A minibinder on the helical face of a HEPN family nuclease

The surface covered by the binder was built mainly from helices of a HEPN family nuclease from Bacteroidales, with loops and a short stretch of strand at its margins. It mixed aromatic and aliphatic side chains with polar and positively charged ones. The binder, 88 residues long, lay against it chiefly through its third and fourth helices.

The target sequence, which may be a single domain of the protein: MGDFDYKEFIRRTKKALAQYESYIKEHPEEQSYSRTLFINACLGLLMVPHKEMIESLPKDSVKNWGIDEDNIKIEKNKSICKIATHLRNAVAHSRFEYNCREMSVPIEEIIFTDKFNKNCSNNFEATLDYKTFKDFVLNIADFALDH

The starting binder sequence: SREEIIKQAKEYGFSEEDIKILLELYDKGKLSYQMILNFLRQAYQGPKLSGLSKEQIKKFLETIFGPFKIEDLKKVIDSSLEKYFENN

Folding the sequences together gives this model.
Amino acid sequence: MGDFDYKEFIRRTKKALAQYESYIKEHPEEQSYSRTLFINACLGLLMVPHKEMIESLPKDSVKNWGIDEDNIKIEKNKSICKIATHLRNAVAHSRFEYNCREMSVPIEEIIFTDKFNKNCSNNFEATLDYKTFKDFVLNIADFALDH
Amino acid sequence: SREEIIKQAKEYGFSEEDIKILLELYDKGKLSYQMILNFLRQAYQGPKLSGLSKEQIKKFLETIFGPFKIEDLKKVIDSSLEKYFENN
């Protein structure tokens, strides 16, 4: 738990994201320019909750939280809990890449990999479009706030 | 860890004074390692591809991090955004 309230961090991140989405609806030409800021905030929703909270996530298929299982190439266990753990590890080790162009093409996909250490082959690979990734981490955020 | 915060902040070009502020917050338990790493990413990489103004990015960061009532963190936000917009 620590001395800070990570649930307040989650609530404030959700507020910032909602305010930003409202702004983008009114200024659609800025969508590709500002997605990195938005995505970095979403990455916090994976990183900031306790490891124990991530481990307590449902064991149901990720498709119940909007991820197509076919977008996960290496991991056989495609439960919400397992995939959230992989995504959190990928983020913690900066093993993700954007498919984007700065000025002309919005970020369409984020490619995540995970491995036991840098000398190992990947034990997880997933390609998630932006909306799918955002909705998945917002479900994690809602789960964390309810527990 | 404390050492990893220093490494990441230096890699992102944060000033020695700003790094000292972040380390004090970490040492006092005001922010976890994960929160500091996320802050560094947002404060450094947020403006990189953004069409948002300095003030809009500042408001976004303060919405997320301001509830912790950390006045020194507001100083780091201001410093990092000023440096970015001077160079870009």
């Amino acid at each position: 738990m620590g001395d800070f309230d990570y649930k307040e961090f989650i609530r404030r991140t959700k507020k910032a994201l909602a305010q930003y989405e409202s702004y983008i609806k009114e200024h659609p030409e800025e969508q590709s320019y500002s997605r990195t800021l938005f995505i970095n905030a979403c990455l916090g929703l994976l990183m900031v909750p306790h490891k124990e909270m991530i481990e307590s996530l449902p064991k149901d298929s990720v498709k119940n939280w909007g991820i197509d299982e076919d977008n996960i190439k290496i991991e056989k266990n495609k439960s919400i809990c397992k995939i959230a753990t992989h995504l959190r590890n990928a983020v913690a080790h900066s093993r993700f890449e954007y498919n984007c162009r700065e000025m002309s093409v919005p970020i369409e996909e984020i490619i995540f990999t995970d491995k036991f250490n840098k000398n190992c082959s990947n034990n997880f690979e997933a390609t998630l479009d932006y909306k799918t990734f955002k909705d998945f981490v917002l479900n994690i955020a809602d789960f964390a706030l309810d527990h | 860890s404390r050492e990893e915060i220093i490494k990441q902040a230096k890699e992102y070009g944060f000033s020695e004074e700003d790094i000292k502020i972040l380390l004090e917050l970490y040492d006092k338990g005001k922010l976890s390692y994960q929160m500091i790493l996320n802050f560094l990413r947002q404060a450094y990489q947020g403006p990189k591809l953004s069409g948002l103004s300095k003030e809009q990015i500042k408001k976004f960061l303060e919405t997320i991090f301001g509830p912790f009532k950390i006045e020194d963190l507001k100083k780091v936000i201001d410093s990092s955004l000023e440096k970015y917009f001077e160079n870009n």

No experiments were involved: all structures and effects on binding were computed. A script chose the mutations, and each candidate was compared with the parent sequence, the best design up to that point. Mutations came in pairs, so neither member could be judged alone.

The first candidate combined G29E and Q42K, and its predicted binding outlook was strongly negative. In the parent sequence, binder G29 lay in a loop that only grazed target D3, while Q42, in the third helix, rested against target N40 and A41. The candidate could not be placed on the target with confidence. Charge may have been unwelcome at either site, or the loop may have needed the flexibility of glycine.

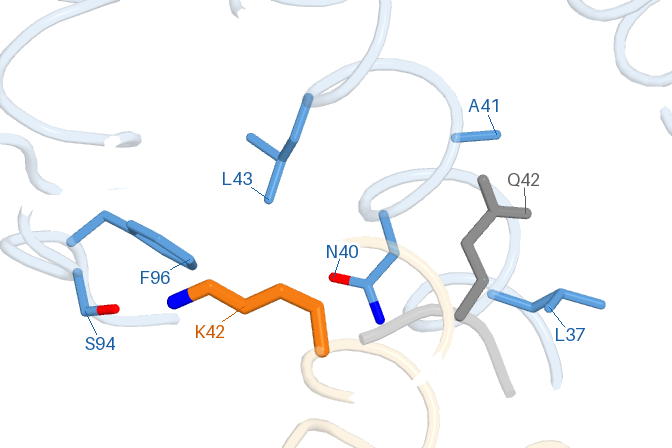
Q42K laid onto the parent's pose near target N40 and A41, with the old side chain gray, the new one orange and target residues blue. Throughout, dashed lines are the polar contacts of just the one model drawn; the text goes by what most predictions agree on, which may be fewer bonds.

Next S50P and I57A were examined, and predicted binding was greatly diminished. Binder S50, in a loop, had brushed target Y33 and S34, and I57, in the fourth helix, had brushed target L37. Such light contacts did not explain why no reliable pose emerged. Proline restricts a backbone and alanine removes hydrophobic bulk, so the damage may have been to the binder's own shape.

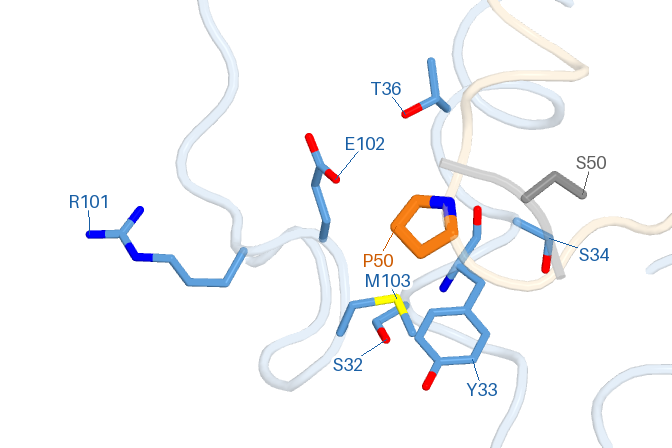
S50P laid onto the parent's pose beside target Y33, S34 and T36.

G29Y with M35P strongly disfavored binding in the prediction. Binder M35 had extended from the third helix to a hydrophobic cluster of target F4, F9 and V48, and the candidate had no dependable pose. Proline lacks both the reach of methionine and the amide hydrogen that a helix uses, which made it a plausible cause, although the loop glycine near target D3 had again been replaced.

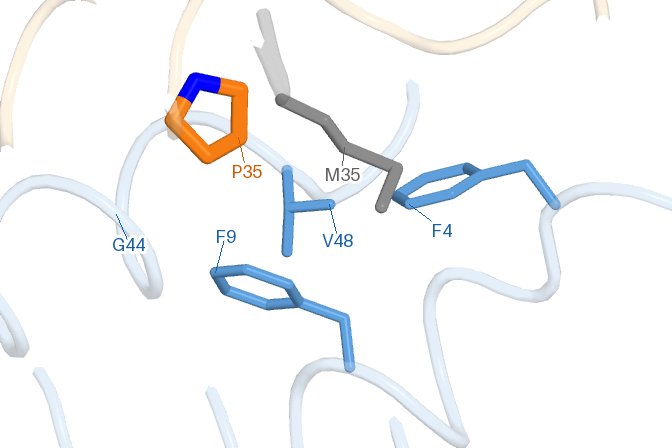
M35P with target F4, F9, G44 and V48.

The short version for F60W and I64N was that predicted binding was far worse. Both positions lay on the binder's fourth helix, where F60 had covered target A16, Y20, L37 and A41, and I64 had met F9, T13 and A16. No convincing complex was found. Tryptophan may have been too large for its site, and asparagine put a polar amide against a mostly nonpolar surface.

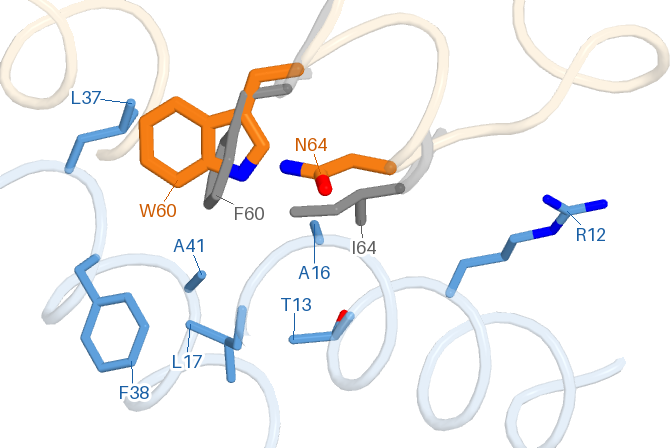
F60W and I64N laid onto the parent's pose among target T13, A16, L37 and A41.

With Q45M and G51A, binding was expected to be severely compromised. Binder Q45, in the third helix, had only skimmed target T36 and N40, and loop residue G51 had made no lasting contact. The old contacts offered little explanation for the loss of a credible pose.

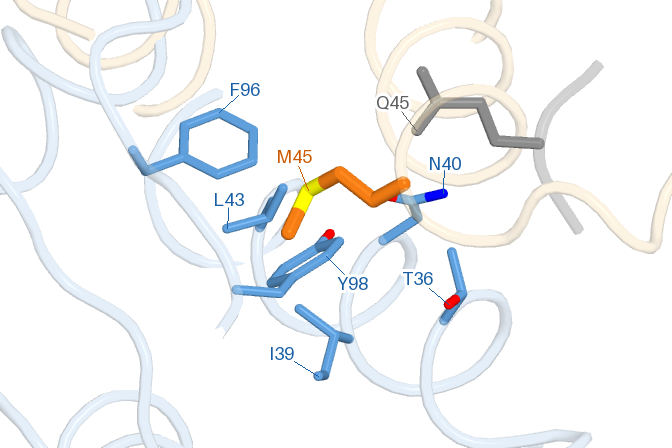
Q45M laid onto the parent's pose near target T36, N40 and F96.

For L37M and K69G, the predicted outlook was positive. Binder L37, in the third helix, had leaned on target M47, whereas the methionine kept no steady contact, and loop position 69 had none before or after. Binder T63 gained a backbone hydrogen bond to target R12, but R41 lost its hydrogen bonds to target N40, V91 and S94. These changes did not readily account for the gain. Both mutations were carried into the new parent sequence.

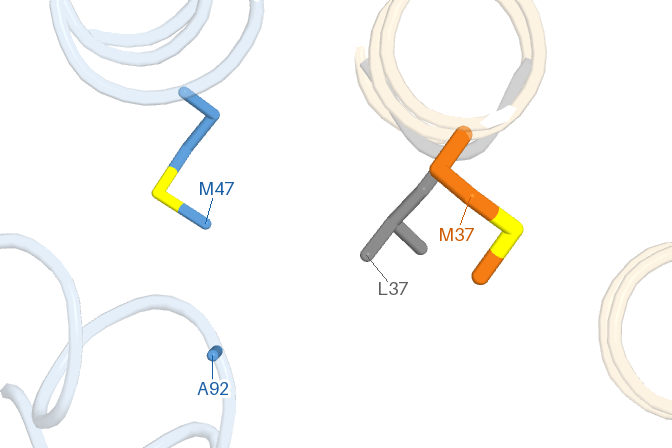
L37M with target M47 and A92.

When K30V and T63Y were examined, predicted binding was diminished. Binder loop position 30 grazed target F4 with either side chain. In the fourth helix, T63 had lain against target K15 and A16; tyrosine lay against R12 and K15 instead and kept the backbone hydrogen bond to R12. Binder Q45 lost a hydrogen bond to target N40. The ring offered no countercharge to its basic neighbors, and perhaps fitted less closely than threonine.

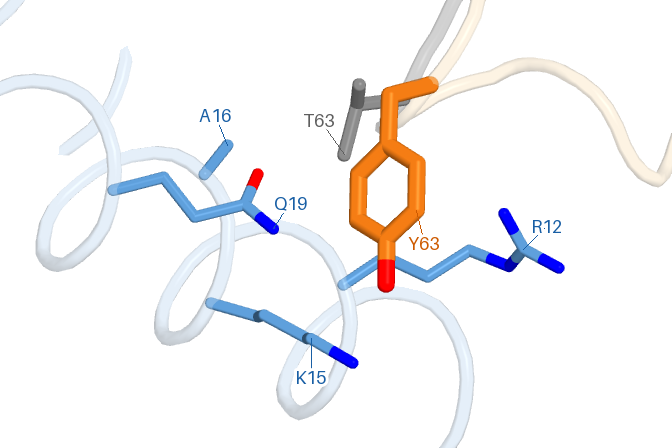
T63Y beside target R12, K15 and A16.

T63E and F68V together favored binding in the prediction. Binder E63 kept the threonine's contacts and added salt bridges to target R12 and K15, a natural match between a carboxylate and a basic patch. Loop position 68 moved from target E8 and F9 to F4, while binder L31 gained contact with F4 and M35 with D5 and Y6. The hydrogen bond from binder Q45 to target N40 was lost here too, so it appeared dispensable. Either the charge pairing or the new packing could have supplied the gain, and this candidate became the parent sequence.

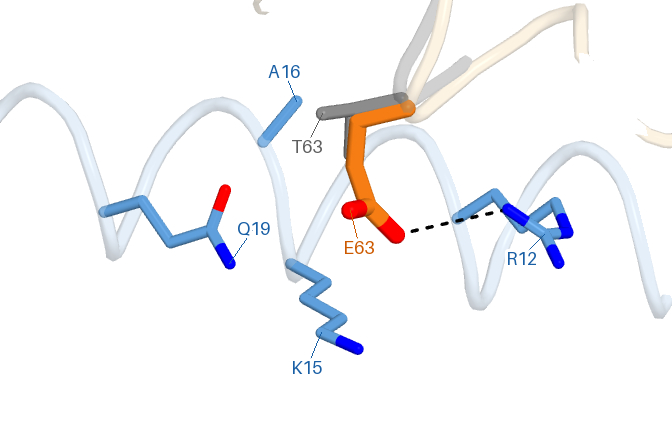
T63E beside target R12, K15 and A16.

For R41M and S50R, the short answer was a prediction of much weaker binding. Binder R41, in the third helix, had been lying against target N40 and F96, and S50 was still at the fringe of Y33 and S34. The candidate had no trustworthy pose. Arginine can interact with both an amide and an aromatic ring through its guanidinium group, which methionine lacks, but the bulky new residue in the loop could equally have been responsible.

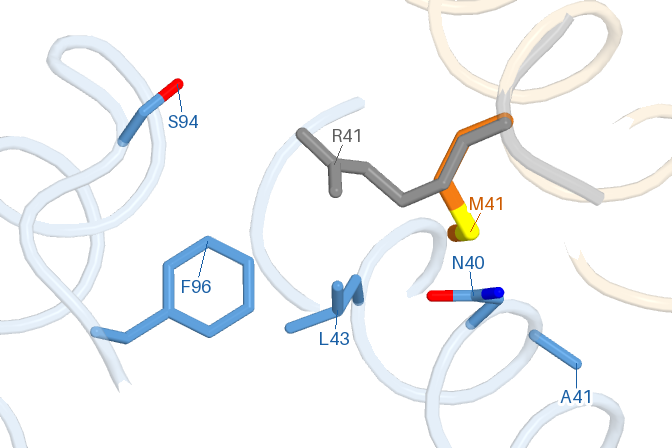
R41M laid onto the parent's pose near target N40, S94 and F96.

Q42I and F60L were expected to compromise binding badly. In this parent sequence, binder F60 was surrounded by target A16, L17, Y20, L37, F38 and A41, and Q42 adjoined N40 and A41. Once more the binder found no settled position. Leucine may have underfilled the hollow occupied by the ring, while isoleucine placed a branched, nonpolar side chain next to the target's asparagine.

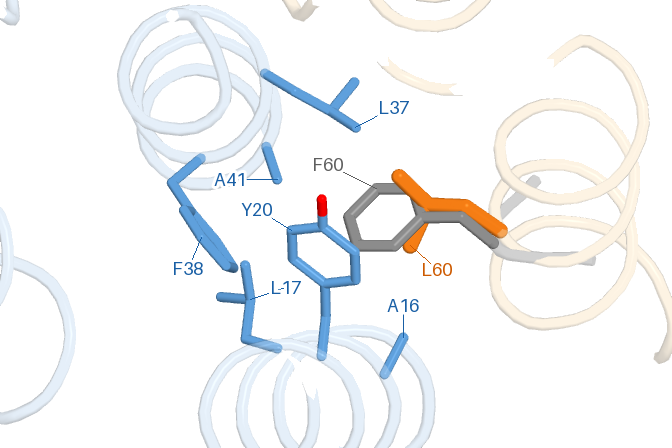
F60L among target A16, L17, Y20, L37, F38 and A41.

The computed outlook for G46Q and L52Q was negative. At the binder's third helix, a glycine that had scarcely touched the target became a glutamine hydrogen bonded to target N40 and the backbone of L37. Loop residue Q52 still met target Y20, as leucine had, and added a hydrogen bond. Although further contacts appeared elsewhere, binder N38 lost its hydrogen bond to the target N40 backbone and its contact with G44, and Q34 left M47. The added bulk at 46 may have displaced the helix, trading an existing fit for polar contacts that must compete with water.

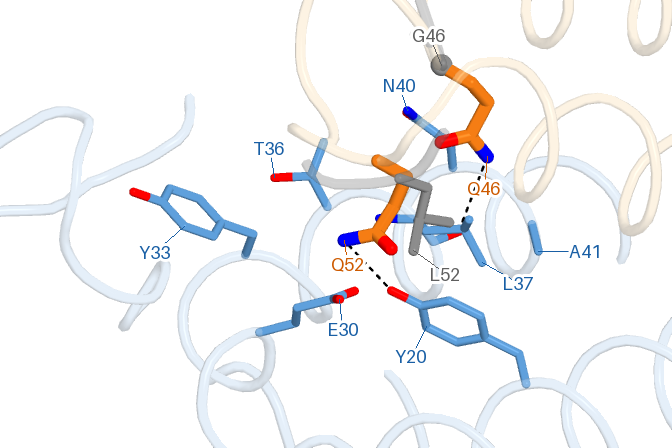
G46Q and L52Q with target Y20, L37 and N40.

R41Y and E63N were examined next, and modelled binding fell sharply. Binder Y41 formed hydrogen bonds to target S94 and the backbone of V91 but gave up the packing on N40 and F96. N63 retained only the backbone hydrogen bond to target R12, losing the salt bridges and the packing on K15 and A16. Binder M35 also withdrew from target D5 and Y6, and F60 from Y20. The new hydrogen bonds apparently could not offset these losses.

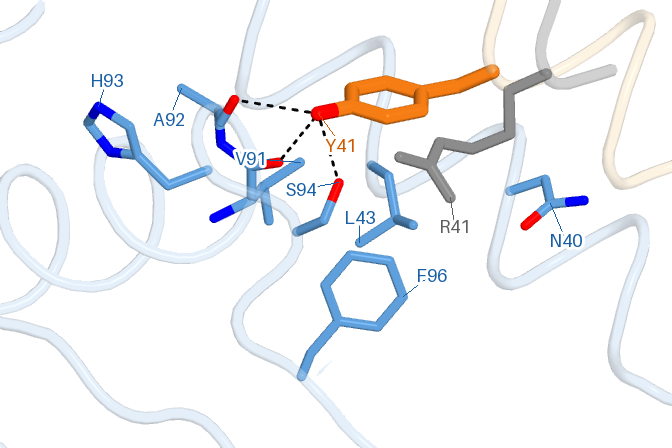
R41Y near target N40, V91, S94 and F96.

R41A and F60Y, both within the binding region, were predicted to disfavor binding heavily. Alanine removed the side chain that had reached target N40 and F96, and tyrosine brought a hydroxyl into the largely nonpolar hollow around target A16 and L37. No secure pose resulted. Larger, smaller and more polar replacements for binder F60 had now all lost the pose, suggesting a close fit for phenylalanine, though each had come with another mutation.

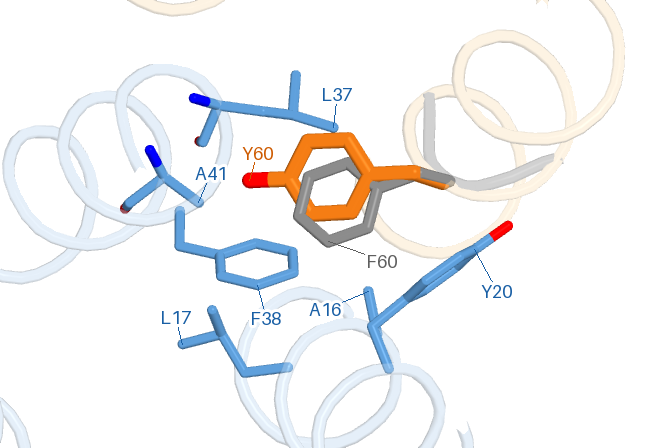
F60Y laid onto the parent's pose among target A16, Y20, L37 and A41.

In brief, M35W with G51V was predicted to bind worse. Binder M35 had spanned target F4, D5, Y6, F9 and V48, but tryptophan reached only F4. Loop residue V51 met target S32, where glycine had skimmed Y33, and binder R41 gained hydrogen bonds to target N40. Meanwhile binder Q34 left target V48, and N38 again lost its hold on the N40 backbone and G44. A rigid indole probably could not follow this surface as flexible methionine did.

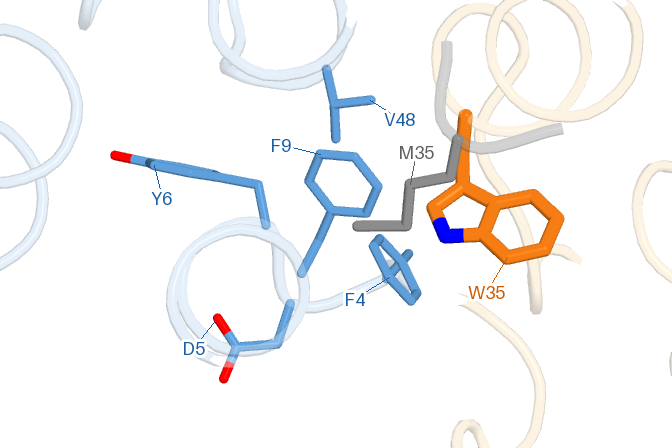
M35W with target F4, D5, Y6, F9 and V48.

With Q56Y and I57V in place, binding was expected to suffer. On the binder's fourth helix, Y56 still lay against target Y20 and Y23 but lost the hydrogen bonds that Q56 had made to both. The shorter V57 hardly reached target L37, on which I57 had come to rest. Binder F60 lost target L17, while R41 gained L43. The result suggested that aromatic contact did not make up for the missing hydrogen bonds and looser packing.

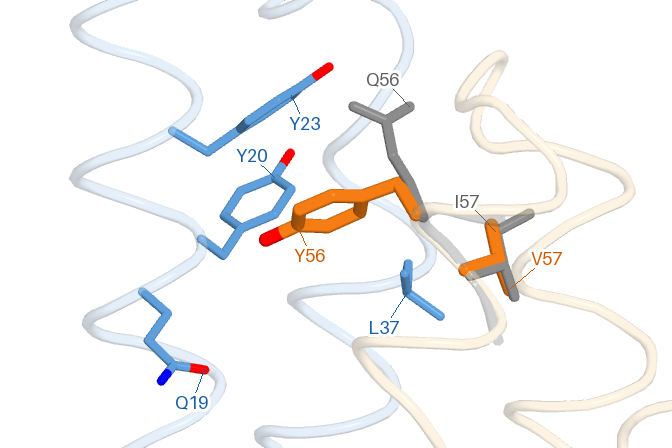
Q56Y and I57V with target Y20, Y23 and L37.

For E63Q and P67E, the predicted outlook was strongly negative. Binder Q63 kept the backbone hydrogen bond to target R12 and the packing on K15 and A16, but the salt bridges disappeared. In the following loop, E67 touched target F4 without keeping the proline's contact with R12. Binder I57 lost target L37, and V68 lost F4. Since glutamine is nearly the shape of glutamate, the result pointed to the value of the charge at 63, although removing proline may also have loosened the loop.

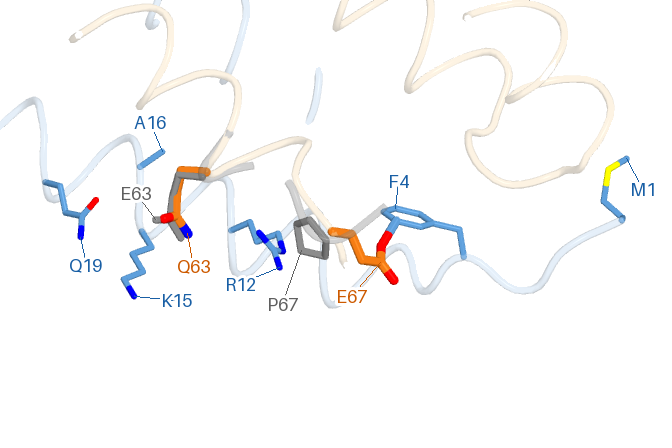
E63Q and P67E with target F4, R12, K15 and A16.

The best design overall carried L37M, T63E, F68V and K69G. It was predicted to bind far better than the starting binder, with a confidently modelled interface.

Its sequence: SREEIIKQAKEYGFSEEDIKILLELYDKGKLSYQMIMNFLRQAYQGPKLSGLSKEQIKKFLEEIFGPVGIEDLKKVIDSSLEKYFENN

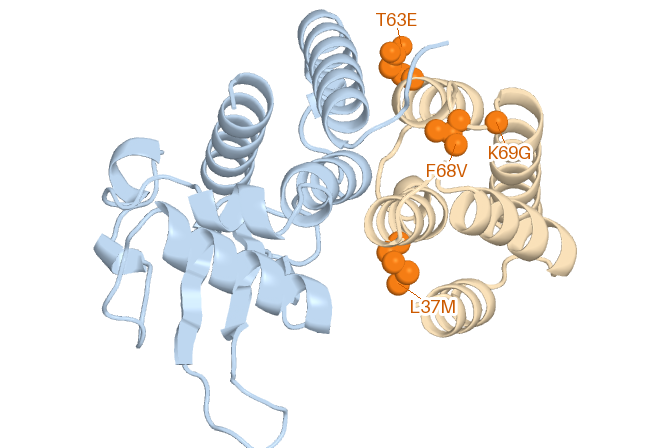
The final complex, with the target pale blue, the binder pale orange and the side chains that differ from the start as orange spheres.

The predictions favored a closely fitted hydrophobic center on this target: phenylalanine at binder position 60 in the hollow lined by target A16, L17, Y20, L37, F38 and A41, isoleucine at 64 over F9, T13 and A16, and flexible methionine at 35 across F4, F9 and V48. Binder L31, P67 and V68 gathered around target F4, and I57 covered target L37. At the edges, the predictions favored glutamate at binder position 63 facing target R12 and K15, glutamine at 56 bonding to Y20 and Y23, and N38, R41 and Q42 around target N40.

With the caution that every mutation was tested alongside another, the predictions argued against resizing F60, putting proline or tryptophan at 35, replacing R41 or Q42, and removing the charge at 63. Candidates that altered lightly contacting binder residues such as G29, G46, S50 and G51 also fared worse, and added hydrogen bonds brought no predicted benefit where existing packing was lost.